Nanobody design against Staphylococcus aureus UPF0298 protein SAB0986

Target, UPF0298 protein SAB0986: MNLIPRTSIVVYLKHMKHERQIRKYGHIVHSNRDRKFVIMYVNEQDVDQIVHKLMQLKYVRHIDGSPYKYLKKTYEKEKHEIYN

Starting nanobody binder: EVQLVESGGGLVQPGGSLRLSCAASGFTLSNYYTSWVRQAPGKGLEWIGTILRSGLTNYNPSLKSLVTISRDNSKNTLYLQMNSLRAEDTATYYCAAPDPNSYPLGIYNLGYWGQGTTVTVSS

Folding the sequences together gives this model.
């Protein structure tokens, strides 16, 4: 079985009640009610189609592309600082 | 170094059309979502639309019928076609790309901006 590359996107919503409606687009791994966003994992090959569909929804404010890269970079910086 | 340079602005009559260009250097446009954003005098930023890495496009619903975003990957250049222009379309038009370490879509957290090109719609 080959590993399928995955990436994460941050989906900002007008209201958190819509979290349930967007679960079908990917695997939600984090929800922030105060800031009205979810973090969703999707297959890398599908991310553009998923973003395209999500951005057509009236209750989606905007989407970050490639927050995984941001999160990994932050973690690596903190780890390096600890060992020095 | 990342650089975005808009061009093609100018004076145009109401009802006219205009095509803006955004030449990118220092990165490959087709690897990032890239956007057009405008700012009318004395107003806030208004998102026009975003072209995704695959070439799919999303538009501001209020502008969707007036604009078309396209990209020429061989020239690393982003385009904005505007039609049926009106006085309220007078603005500085920017192309923008995300910083991969922030929120790269929409009008939030766009990390790299061009200097803008000014479009004036006047009789």
């Amino acid at each position: 079985m080959n590993l399928i590359p995955r990436t994460s996107i941050v989906v900002y919503l007008k209201h958190m009640k819509h979290e349930r409606q967007i679960r079908k687009y990917g695997h939600i791994v984090h929800s922030n009610r105060d800031r009205k966003f979810v973090i969703m994992y999707v297959n890398e090959q599908d991310v553009d189609q998923i973003v395209h569909k999500l951005m057509q929804l009236k209750y989606v404010r905007h989407i970050d592309g490639s927050p995984y890269k941001y999160l990994k970079k932050t973690y690596e910086k903190e780890k390096h600082e600890i060992y020095n | 170094e990342v650089q975005l340079v808009e061009s093609g602005g100018g004076l145009v009559q109401p009802g006219g059309s205009l095509r803006l260009s955004c030449a990118a250097s220092g990165f490959t446009l087709s690897n990032y979502y890239t956007s057009w954003v405008r700012q009318a005098p004395g107003k806030g930023l208004e998102w026009i639309g975003t072209i995704l890495r695959s070439g799919l496009t999303n538009y501001n619903p209020s502008l969707k019928s007036l604009v078309t975003i396209s990209r020429d990957n061989s020239k690393n250049t982003l385009y904005l076609q505007m039609n049926s222009l009106r006085a309220e379309d007078t603005a500085t038009y920017y192309c923008a790309a995300p910083d991969p370490n922030s929120y790269p879509l929409g009008i939030y957290n766009l990390g790299y901006w061009g200097q803008g090109t000014t479009v004036t719609v006047s009789s």

All structures and binding effects described here are computed predictions rather than measurements.

1. Q: If you try S54G/N101G/L105V in the binder, what outcome would you anticipate? A: A predicted improvement, and this mutant becomes the working design. In CDR3, L105 only grazes the target, whereas V105, in a shifted pose, rests against target V47 and G65 and hydrogen-bonds to G65, backbone to backbone. The shorter side chain may let the loop settle closer. In CDR2, G54 gives up serine's backbone hydrogen bond to target D48, while position 101 has no lasting contact either way.

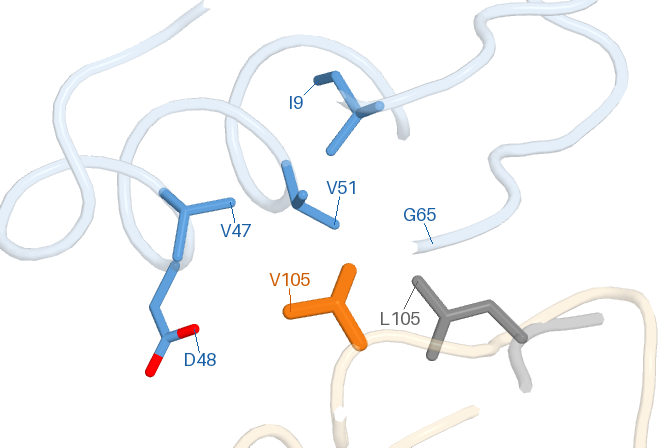
L105V near target I9, V47, D48, V51 and G65, with the old binder overlaid on the new pose, the old side chain gray, the new one orange and target residues blue. Here and below, any dashes link polar atoms that lie close in one sampled model; the discussion ignores those that don't recur across predictions.

2. Q: Would Y33L/D99Y compromise the binder's hold on the target? A: Yes, the predicted hold is far weaker, so both changes are dropped. Y33 in CDR1 hydrogen-bonds to target D48 and lies against D48 and V51. Leucine, lacking the ring and hydroxyl, hardly reaches D48. Position 99 in CDR3 trades a faint contact with target K79 for one with K73. Losing Y33 is the likelier cause, though neither change is tested alone.

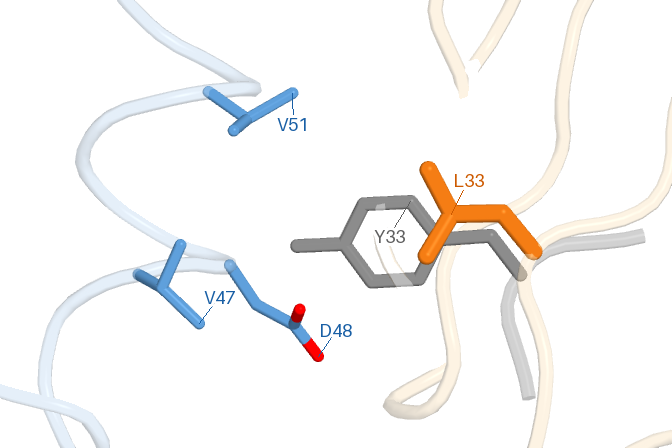
Y33L beside target V47, D48 and V51.

3. Q: The G54S/G101N mutant and the working design bind about equally: true or false? A: True, as modelled, and the working design stays. S54 regains its backbone hydrogen bond to target D48, and N101 brushes target G65. This mutant is the starting design with only L105V, so the valine appears to account for the earlier gain.

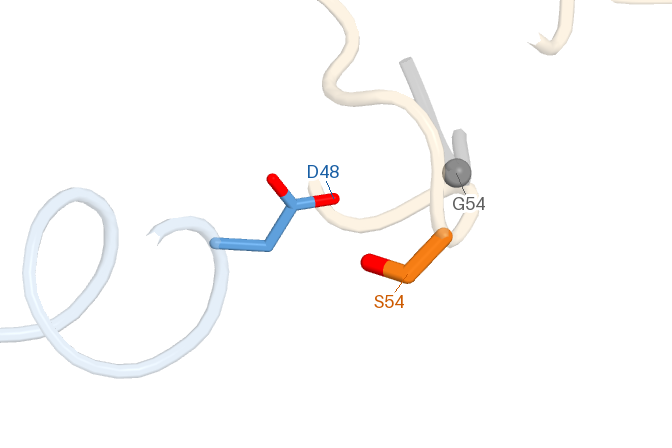
G54S beside target D48.

4. Q: Can the S102G mutant out-bind the working design? A: Yes, by a slight predicted margin, and it is kept. S102 in CDR3 has no stable contact, and G102 only skims target G65. Glycine's flexibility may help the loop fit, but the contacts explain little.

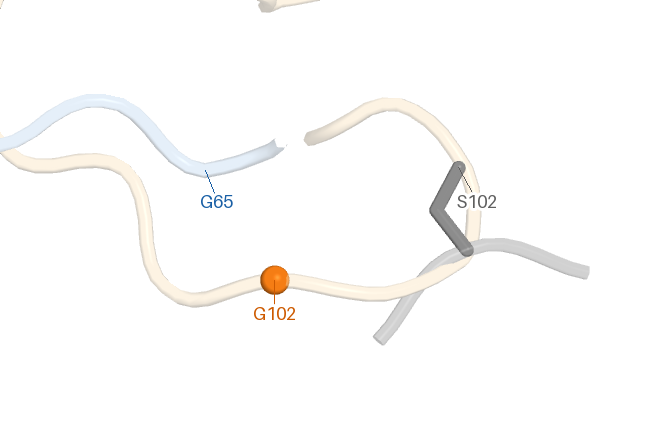
S102G near target G65, with the old binder overlaid on the new pose.

5. Q: Would N58W disrupt binding? A: Yes, predicted binding is severely disrupted, so N58 stays. This CDR2 asparagine hydrogen-bonds to the backbone and side chain of target H52 and nestles against H52 and M55. With tryptophan, the binder cannot be placed reliably. The bulky ring probably cannot fit or bond as the small amide does.

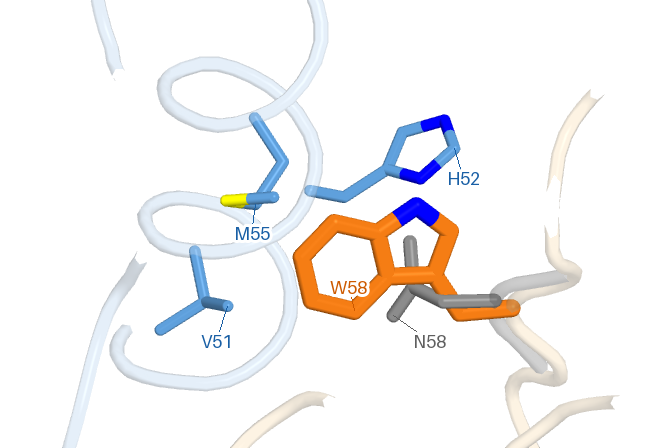
N58W near target V51, H52 and M55, with the old binder overlaid on the new pose.

6. Q: Does T57H/G102H/Y108T give the target a stronger partner than the working design? A: No, a weaker one is predicted, and it is set aside. H57 keeps threonine's backbone hydrogen bond to target H52, H102 engages target D64 and G65, and T108 adds a hydrogen bond to target H62, which Y108 only leans on. However, the pose moves, and binder W47, L52 and N58 lose packing against target M55, D48 and H52, respectively. Those losses along the helix may outweigh the new polar contacts.

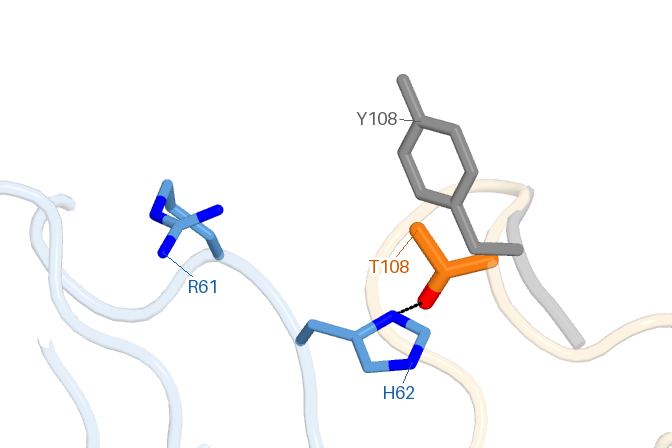
Y108T near target R61 and H62, with the old binder overlaid on the new pose.

7. Q: What would you anticipate from V105M? A: A decline in predicted binding, so valine remains. In the working design, V105 now sits against target M55 and pairs its backbone with that of target I63. M105 instead reaches target T7 and V47 and bonds to the G65 backbone. Like the original leucine, methionine may be too long to seat the loop as well.

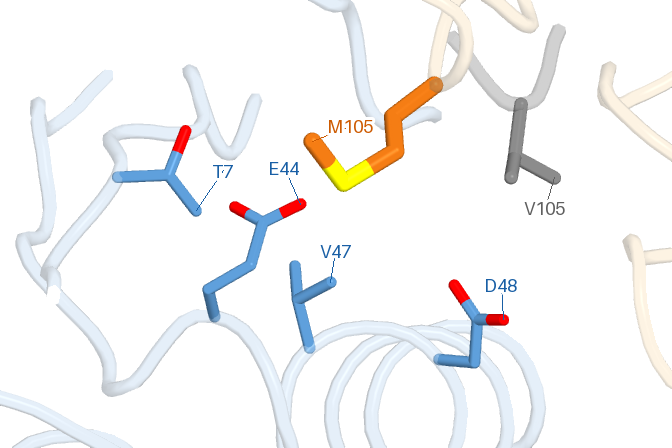
V105M near target T7, E44, V47 and D48, with the old binder overlaid on the new pose.

8. Q: Would L56Q/T57H/N109H compromise the binder's hold? A: Yes, the computed hold is far poorer, and none of the changes is kept. Beforehand, L56 and T57 contact target H52, while N109 grazes target D64, G65 and S66. The mutant has no dependable pose. Losing leucine's nonpolar surface may matter, but no single change can be blamed.

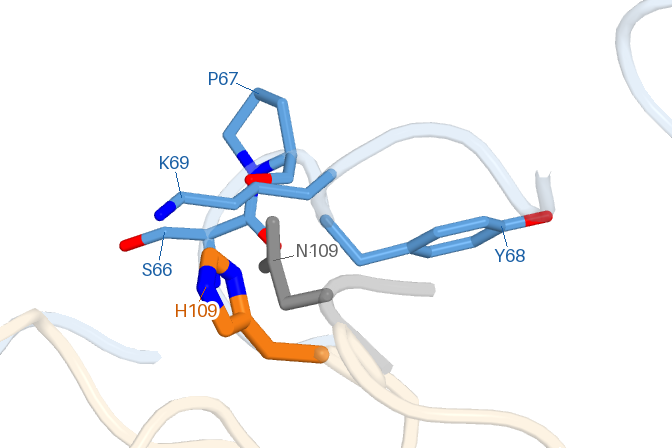
N109H near target S66, P67, Y68 and K69, with the old binder overlaid on the new pose.

9. Q: The P104S mutant and the working design bind about equally: true or false? A: False; the mutant is predicted to bind slightly better and is carried forward. Proline and serine both make only glancing contact with target I63, D64 and G65, so these contacts do not explain the gain. The pose shifts, perhaps because removing proline relaxes CDR3.

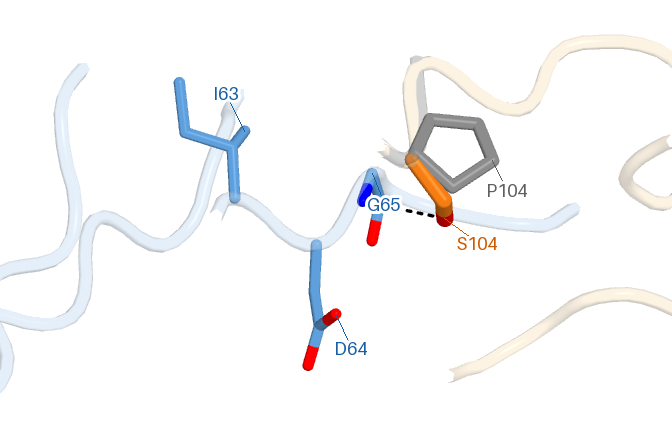
P104S near target I63, D64 and G65, with the old binder overlaid on the new pose.

10. Q: Can the T57I mutant out-bind the working design? A: No, the prediction is a tie, and the working design is unchanged. Either side chain scarcely meets target H52, which may be why the swap is tolerated. Binder N109 gains hydrogen bonds to target K69 and Y70 without evident benefit.

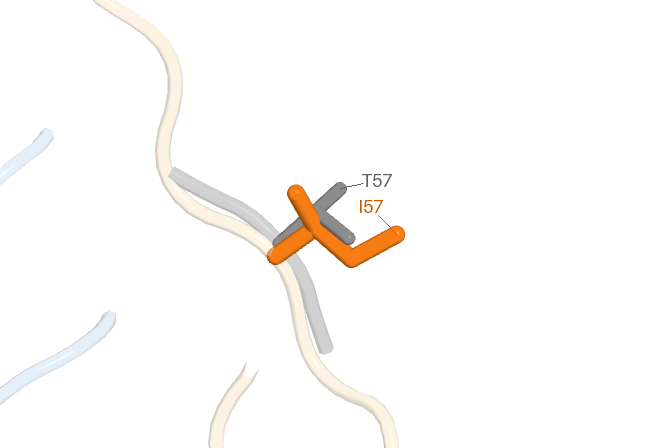
T57I, with no target residue close enough to be drawn.

11. Q: Would G106T disrupt binding? A: Yes, modelled binding weakens, so glycine stays. G106 in CDR3 lightly touches target H62, and T106 does no more with target I63, D64 and G65. As the pose shifts, binder Y103 loses packing against target I9 and V47, and binder N58 against target H52. Despite new contacts elsewhere, the branched side chain may force a less suitable loop shape.

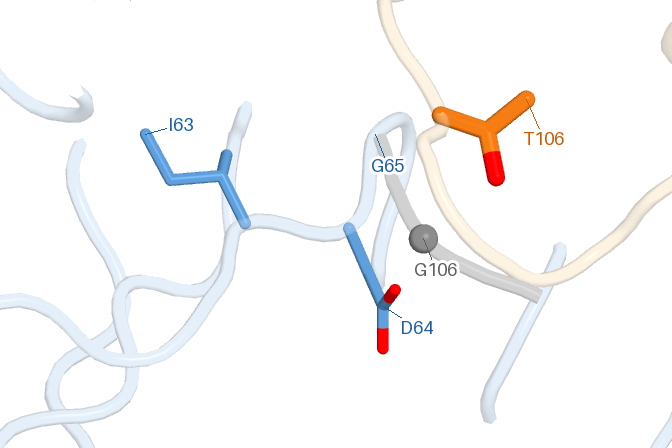
G106T near target I63, D64 and G65, with the old binder overlaid on the new pose.

12. Q: Does L56Y/Y108T give the target a stronger partner? A: No, an equivalent one is predicted, and it is not adopted. L56 covers target H52, while the larger Y56 also spans target D48 and Q49. Position 108 exchanges packing against target H62 for a hydrogen bond to target D64. The changes may each be neutral or may cancel.

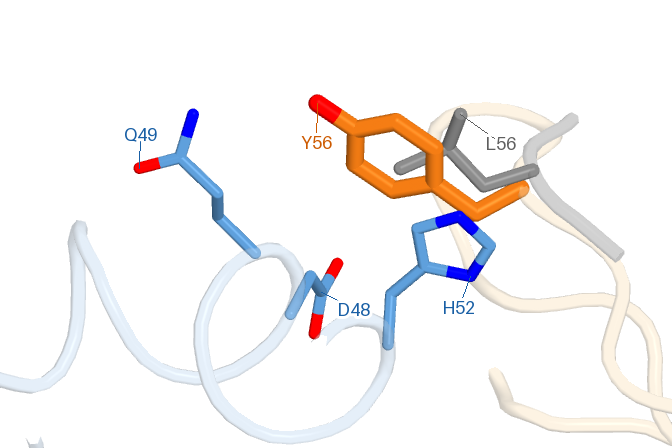
L56Y beside target D48, Q49 and H52.

13. Q: If you try T57I/Y103I/G111A, what would you expect? A: An improvement in predicted binding, making this the working design. Y103 lies against target T7, I9, V47 and G65 and hydrogen-bonds to target E44. I103 keeps I9 and V47, adds target D64 and pairs its backbone with G65. A compact hydrophobic residue may draw CDR3 nearer the target's strand. I57 remains marginal and position 111 stays off the interface, so Y103I is the plausible driver, though it is not isolated.

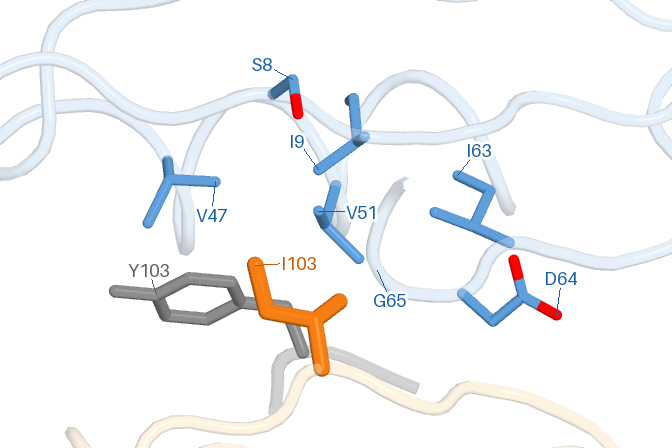
Y103I among target S8, I9, V47, V51, I63, D64 and G65.

14. Q: Would G54V/Y108T compromise the binder's hold? A: Unlikely; the hold is predicted to tighten slightly, and both changes are kept. Where G54 hardly meets target D48, V54 presses against it and adds a backbone hydrogen bond. T108 again trades target H62 for a hydrogen bond to target D64. The fuller contact around D48 may help, but the two effects cannot be separated.

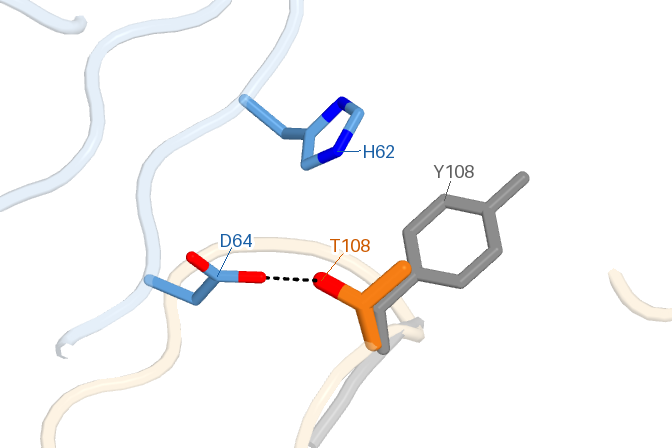
Y108T beside target H62 and D64.

Mutant 14 is the best design overall, with a confidently modelled interface and far better predicted binding than the start. It carries S54V/T57I/N101G/S102G/Y103I/P104S/L105V/Y108T/G111A.

Final sequence: EVQLVESGGGLVQPGGSLRLSCAASGFTLSNYYTSWVRQAPGKGLEWIGTILRVGLINYNPSLKSLVTISRDNSKNTLYLQMNSLRAEDTATYYCAAPDPGGISVGITNLAYWGQGTTVTVSS

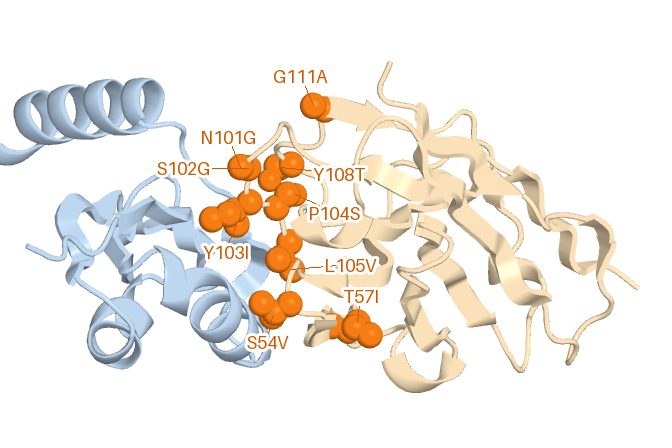
The final complex, with the target pale blue, the binder pale orange and side chains that differ from the start as orange spheres.

The predictions favor a binder that grips both the target's E44 to M55 helix and its I63 to G65 stretch. At the helix, binder Y33 offers a ring and hydroxyl to target D48, and positively charged R53 pairs with target E44 and D48. The small amide of binder N58 bonds to target H52, while binder W47, L52, V54 and L56 supply nonpolar packing.

In CDR3, they favor compact, branched hydrophobic residues at 103 and 105, which cover target I9 and M55 while their backbones bond to target G65 and I63. Small residues suit binder positions 102, 104 and 106, and T108 can hydrogen-bond to target D64, though its own benefit is uncertain. They disfavor tryptophan at 58, longer side chains at 105, threonine at 106 and probably the loss of Y33, as well as new polar contacts gained at the expense of packing along the helix.